# Swaps in an antibody Fv against a bacterial DNA starvation/stationary phase protection protein

Target, DNA starvation/stationary phase protection protein: MKANIGIGEKQRDSLGTILNALLADEFVIYVKTRRFHWNVVGPDFGELHKFFESQYEALDEIVDEVAERARALDAISAGSLQEFLKLTRLKEQAGKNHDAGGMLAALLADHETVIRSLRKDLETAAKLGDAGTNDFLTGLMEQHEKMAWMLRSYLR

Starting Fv: VH: QVQLVESGGGSVQPGRSLRLSCEASGFTFDDYSMHWVRQPPGKGLEWVSSIRSDSGRTAYADSVKGRFTISRDNARNSLYLQMNSLRLEDTAFYYCAKSAATGGSIFYYLDYWGQGTLVTVSS VL: QSVLTQPPSASGTPGQRVTISCSGSSSDVNLNRGYWYQQLPGTAPKLLIYRASNRASGVPDRFSGSRSGTSASLAISGLRSEDEADYYCAANEILAPRRVVFGTGTKVTVL

A model of the two together, with the target as the first chain:
Amino acid sequence: MKANIGIGEKQRDSLGTILNALLADEFVIYVKTRRFHWNVVGPDFGELHKFFESQYEALDEIVDEVAERARALDAISAGSLQEFLKLTRLKEQAGKNHDAGGMLAALLADHETVIRSLRKDLETAAKLGDAGTNDFLTGLMEQHEKMAWMLRSYLR
Amino acid sequence: QVQLVESGGGSVQPGRSLRLSCEASGFTFDDYSMHWVRQPPGKGLEWVSSIRSDSGRTAYADSVKGRFTISRDNARNSLYLQMNSLRLEDTAFYYCAKSAATGGSIFYYLDYWGQGTLVTVSS
Amino acid sequence: QSVLTQPPSASGTPGQRVTISCSGSSSDVNLNRGYWYQQLPGTAPKLLIYRASNRASGVPDRFSGSRSGTSASLAISGLRSEDEADYYCAANEILAPRRVVFGTGTKVTVL
């Protein structure tokens, strides 16, 4: 049954594309943060192990909410690793060994990329007449800004 | 006409348990997150717990974590709060409240509230 | 620990403007998306303002919300005797948005 929520099909398709690209990025950061949680070593292990856990727990919720926002607009949610790798704007650095500083820097760069994308995309949602998605993306941008600040604080 | 009707309040001694229920009508219950909020008599509002529409995510205030369990039955349009190991400070009116947000929203405000049910914990 | 602080009371005469502040840590709670509730004596809370400044359905335009930095405000212009109530701000935690923080509450008295 097609959605009848006061937003046209063309507008919903555009918003779905935005949300699926975001979903791919969020999933990449989530996986990378889990990887770093598993693999961090060094004198700050105890603190960073817990910190990365708190970060990927927040990202797990964000991933779920982005996918469900796409579904609420009657857009199909991407849901395979193949789709995420095709859609993402982020790089994974698969197989590379990072020290703790490298892990923090890689995540910070990813969050900053997503923040810039969210800043652009929330304006696009407003121009398409979807105040709900504009509000949703704005809230996510603020969450990522706080997460980026926490990562940056470790890199002093 | 959104209606939320709480029940199950009463007087109990410390250490005992109570189960609160909230019956919902006038909206599609299984589309919305639901919350419990409490208010000690003559005092302010305190958020207690929330549950997502599919029960897949829950959250609790630190003061009740480990003692209270939120649940829902979407087939019966019902929200529950199991309150174990009750303490004197749990004495309050307990409100059932509906989130305004559907589906994938993580930014909740509560647009409709029940009239509350009183829980009194005293020896 | 996330806390939203309000003055315990505010008062005015009919026709006056009353402003209620709500402050908390902007790093912990999202006051840019905060909300306000009115609780008349003996009743459940009622939503007045959502997303900082939007009026809920049926709320008169003499109620307005705003935010600045680490604080939010509710203003009641043209104060009426039926506005005598408790008022609460609320917001979600930024990194745990399923959690809600209520303000300490403000009793508004119409003199």

The site is helical. One part is rich in acids, with target D60, E61, D64, E65 and E68. The other, from target D135 to M150, mixes charged, polar and hydrophobic side chains. Numbering is sequential along each chain, and binder residues are marked heavy or light. The structures are models, so every effect on binding is computed rather than measured. The starting Fv has no reliable placement on the target.

## Round 1: light L95D

Light L95D replaces a CDR-L3 leucine, whose contacts are undefined, with an acid. The swap is predicted to impair binding and is dropped. The pose stays uncertain, so contacts offer no explanation.

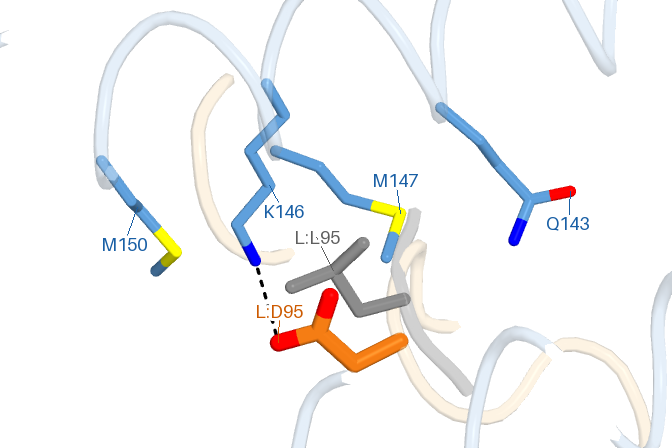
Light L95D with target Q143, K146, M147 and M150, showing the old side chain in gray, the new in orange and target residues in blue. Only one of the repeated predictions is pictured each time, with dashes for its possible hydrogen bonds; the text goes by what most predictions agree on, which may be fewer bonds.

## Round 2: heavy S105L and I106F

Heavy S105L and I106F enlarge neighboring CDR-H3 residues that have no assignable partners. The pair underperforms the start in silico. No dependable pose emerges, and the effects of the two swaps cannot be separated.

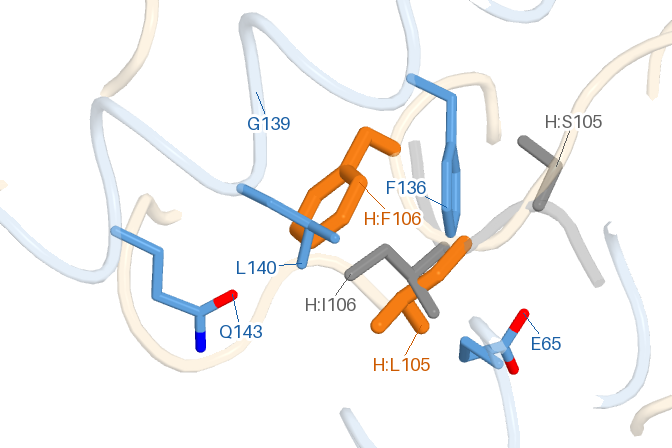
Heavy S105L and I106F with target E65, F136, G139, L140 and Q143.

## Round 3: heavy G104Y

Heavy G104Y puts an aromatic ring in place of a flexible CDR-H3 glycine, also without defined contacts. The calculation disfavors it. Placement remains unresolved, though losing glycine may restrict the shapes open to the loop.

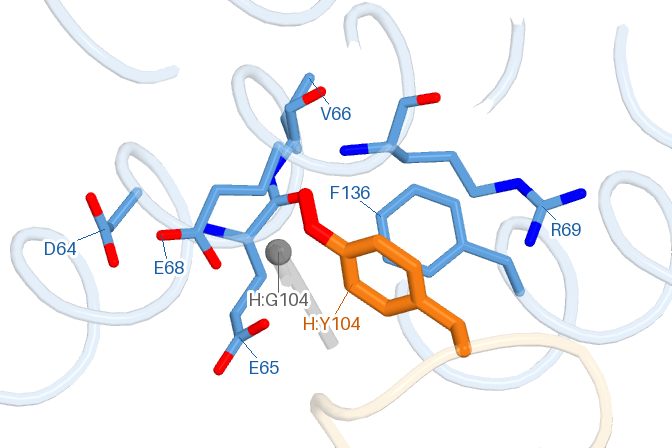
Heavy G104Y, with the old binder laid onto the new pose, beside target D64, E65, E68, R69 and F136.

## Round 4: light R33K

Light R33K keeps the positive charge of a CDR-L1 arginine, whose partners are unknown, but removes its guanidinium group. The variant is a poorer predicted binder, leaving the start as the best design so far. Without a settled pose, the cause is unclear.

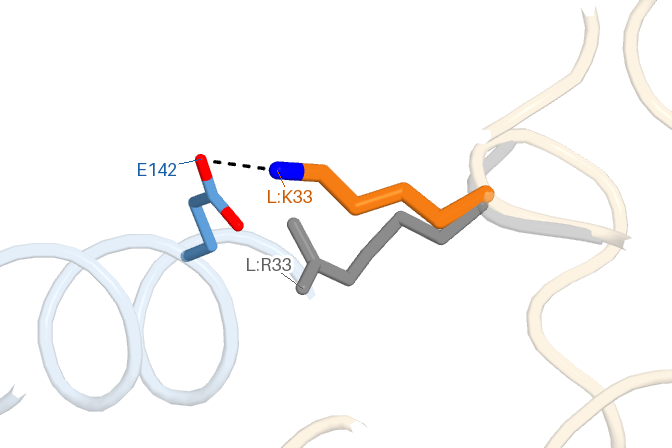
Light R33K and target E142, with the old binder superimposed on the new pose.

## Round 5: heavy R52K

Heavy R52K makes the same exchange in CDR-H2, again at an arginine with no established contacts. It is predicted to improve binding greatly and is carried forward.

The Fv now adopts a defined pose, in which heavy K52 forms salt bridges with target D64 and E68. Both side chains are positive, so charge alone cannot explain the gain. The compact tip of lysine may fit between these acids, a helical turn apart, better than the broad, flat tip of arginine.

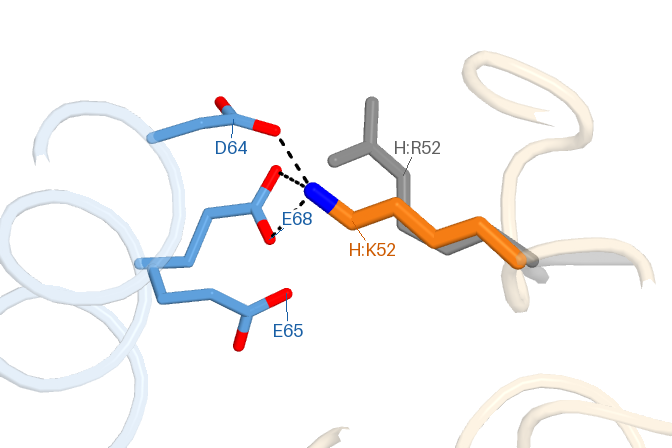
Heavy R52K with target D64, E65 and E68.

## Round 6: heavy I106T

Heavy I106T puts a smaller, polar residue where the CDR-H3 isoleucine rests against target E65. Predicted binding is essentially unchanged, and the swap is not kept. Threonine has no persistent partner, while light R51 gains packing against target D135, which may offset the loss.

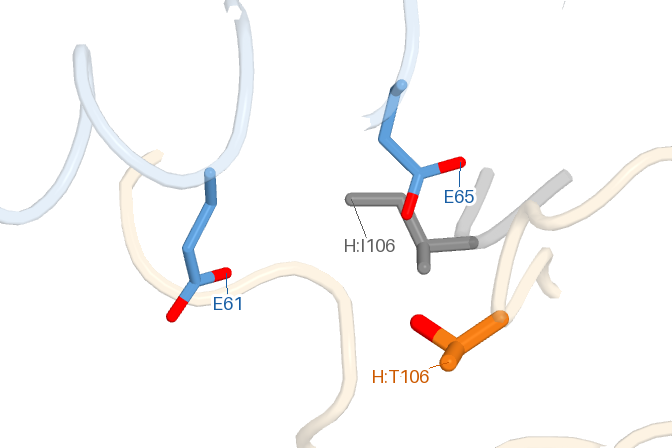
Heavy I106T with target E61 and E65.

## Round 7: heavy D30S

Heavy D30S removes a CDR-H1 acid that makes no lasting contact with the target. The variant is about level by the score and is set aside. Serine is equally unengaged, which probably explains the indifference, although heavy F107 gains packing against target D135.

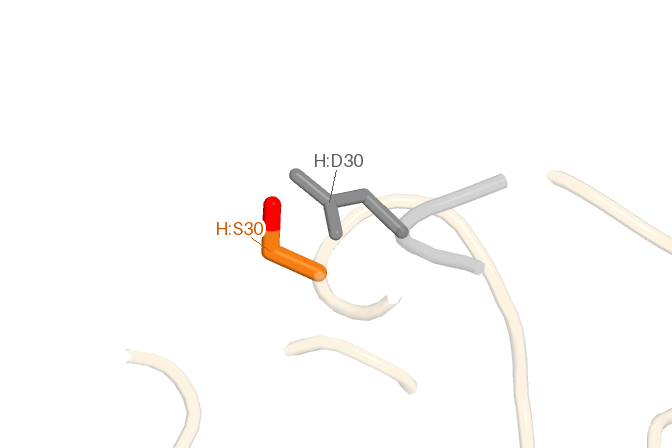
Heavy D30S, with no target residue near enough to draw.

## Round 8: heavy G103I and S105A

Heavy G103I and S105A make CDR-H3 more hydrophobic. The glycine grazes target R69, and the serine lightly meets target E65 and F136. Together the swaps outperform the best design so far in silico, and both are kept.

Heavy I103 brushes target E68, R69 and A72, while heavy A105 retains the serine's faint contacts. Next door, heavy I106 gains packing against target F136. The pair may seat the loop better, but neither swap can be credited alone.

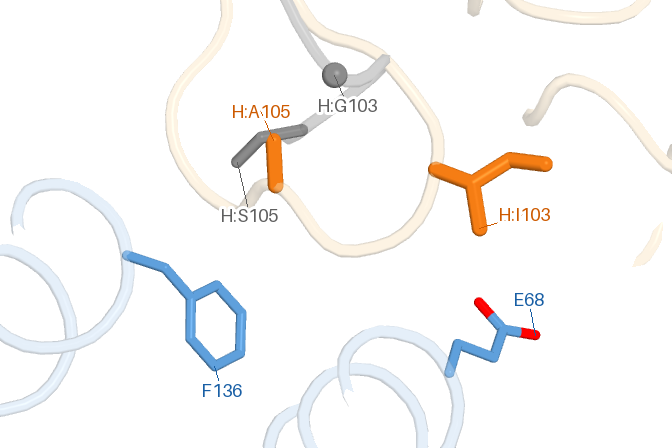
Heavy G103I and S105A with target E68 and F136, the old binder overlaid on the new pose.

## Round 9: light R51M and P97A

Light R51M replaces a CDR-L2 arginine that forms a salt bridge with target D135. Light P97A replaces a CDR-L3 proline in marginal contact with target E61 and Q143. The combination is inferior by the score and is discarded.

Methionine only skims target D135, and alanine keeps just a slight contact with target Q143. The lost charge pair is a likely cost, though removing proline may also loosen its loop.

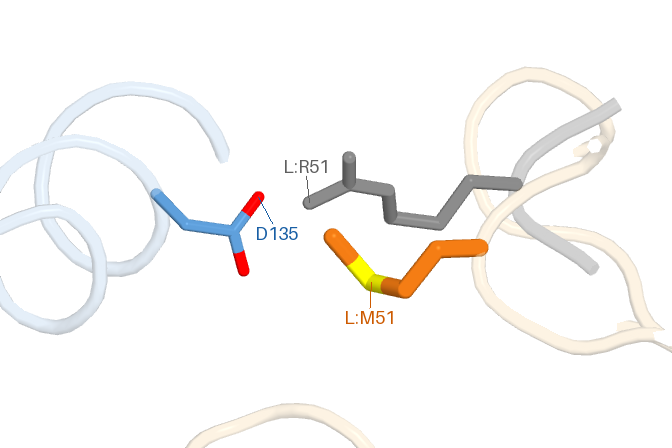
Light R51M with target D135.

## Round 10: heavy I106T

Heavy I106T recurs, now with the isoleucine packed against target E65, F136 and L140. This time it is predicted to impair binding, and isoleucine stays.

Threonine holds only target F136. The contrast with round 6 suggests that the position matters more once it reaches the hydrophobic patch, so a swap's effect can depend on its neighbors.

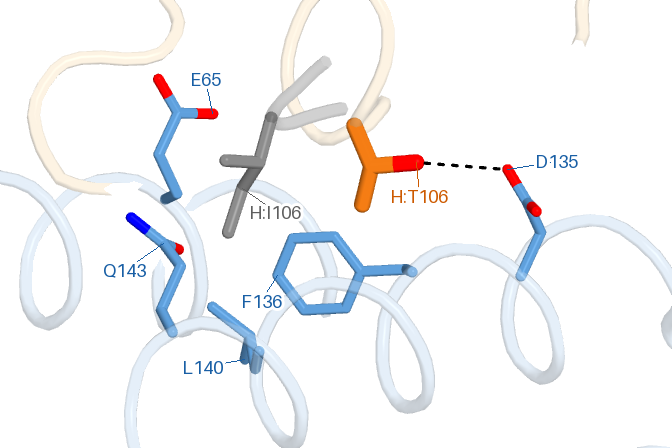
Heavy I106T with target E65, D135, F136, L140 and Q143.

## Round 11: heavy Y109A

Heavy Y109A strips the ring from a CDR-H3 tyrosine that has no stable target contact. The result is a poorer predicted binder and is not retained. Alanine also lacks a partner, so contacts do not explain the loss. The ring may support the loop or the pairing of the heavy and light chains.

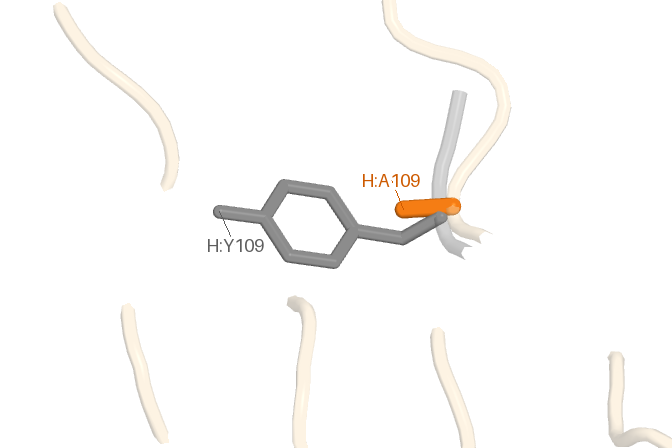
Heavy Y109A, with no target residue within drawing range.

## Round 12: light I94W

Light I94W enlarges a CDR-L3 residue that lies against target Q143 and K146 and hydrogen bonds to that glutamine through its backbone. The calculation favors the swap, and it joins the best design so far.

Tryptophan preserves these contacts and extends to target E142. Light L95 gains packing against target A58, and heavy R57 gains a hydrogen bond to the backbone of target D60. A backbone hydrogen bond to target K146 passes from light S27 to light S26. Meanwhile, light D28 loses its salt bridge with target K146, and light N30 its hydrogen bond with target E142. Broader packing appears to outweigh these polar losses.

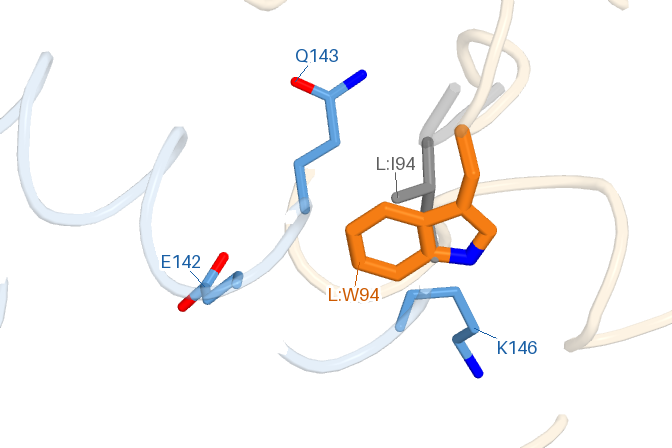
Light I94W with target E142, Q143 and K146.

## Round 13: heavy A105G and light W94I

Heavy A105G trims an alanine that grazes target E65 and F136, while light W94I removes the ring covering target E142, Q143 and K146. The pair is strongly disfavored by the calculation and is dropped.

Glycine keeps the faint contacts, but isoleucine no longer reaches target E142. Light L95 leaves target A58 and M150, and light S26 loses its bond to target K146. Undoing round 12 probably explains part of the decline, and a more flexible CDR-H3 may add to it.

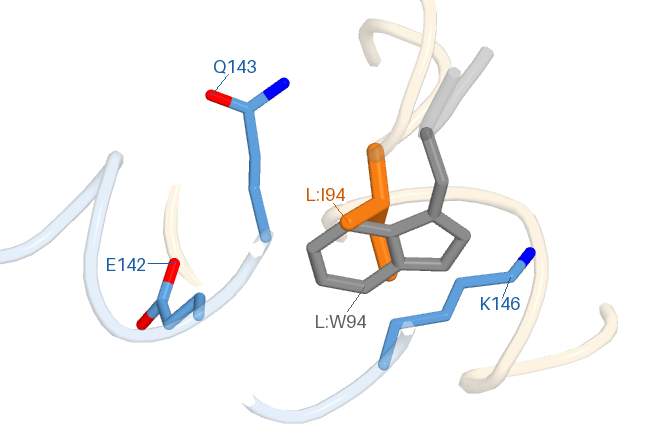
Light W94I with target E142, Q143 and K146.

## Round 14: heavy G104K

Heavy G104K adds a long, positive side chain where glycine brushes target E65, R69 and F136. It underperforms in silico and is not kept.

Lysine lies against the like-charged target R69 and finds no salt bridge, while heavy R57 loses its packing and hydrogen bond with target D60. Since tyrosine is also disfavored here, the position may need the small size or backbone freedom of glycine.

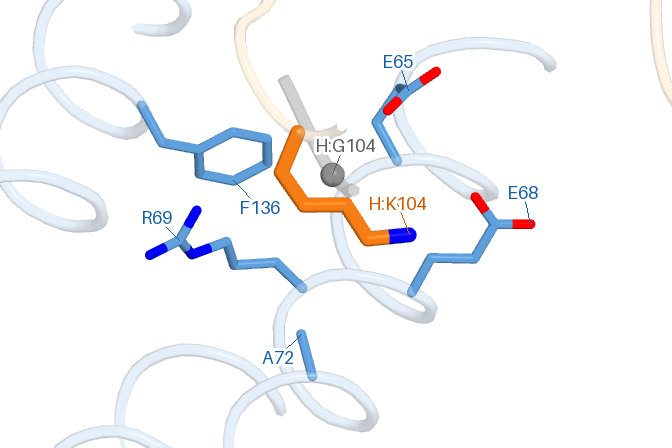
Heavy G104K with target E65, E68, R69, A72 and F136.

## The design with heavy R52K, G103I and S105A and light I94W

The best design overall comes from round 12: VH: QVQLVESGGGSVQPGRSLRLSCEASGFTFDDYSMHWVRQPPGKGLEWVSSIKSDSGRTAYADSVKGRFTISRDNARNSLYLQMNSLRLEDTAFYYCAKSAATIGAIFYYLDYWGQGTLVTVSS VL: QSVLTQPPSASGTPGQRVTISCSGSSSDVNLNRGYWYQQLPGTAPKLLIYRASNRASGVPDRFSGSRSGTSASLAISGLRSEDEADYYCAANEWLAPRRVVFGTGTKVTVL

It is a far better predicted binder than the start, and its interface is modeled with moderate confidence.

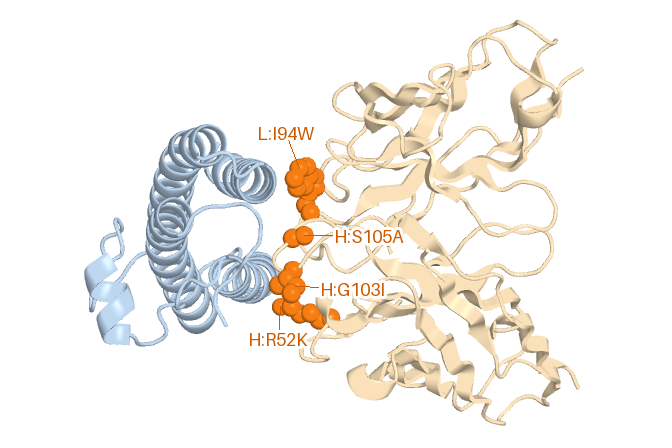
The whole final complex, with the target pale blue, the binder pale orange and side chains that differ from the start as orange spheres.

The predictions favor positive side chains facing the target's acids. Heavy K52 pairs with target D64, E65 and E68, and lysine is much preferred to arginine there. Heavy R57 pairs with target D60 and D64, light R98 with target E61, light R51 with target D135, and light R33 with target D135 and E142. Heavy D54 sits near target E68, a possible repulsion that remains untested.

They also favor hydrophobic packing alongside these charges: isoleucine at heavy 106 against target F136 and L140, a broad aromatic at light 94 across target E142, Q143 and K146, and leucine at light 95 among target S54, A58, M147 and M150. Heavy I103 and A105 are favored as a pair.

The calculations argue against bulk at heavy 104, an acid at light 95, lysine at light 33 and threonine at a well-packed heavy 106. They also caution against trimming heavy Y109, even though it has no steady contact with the target.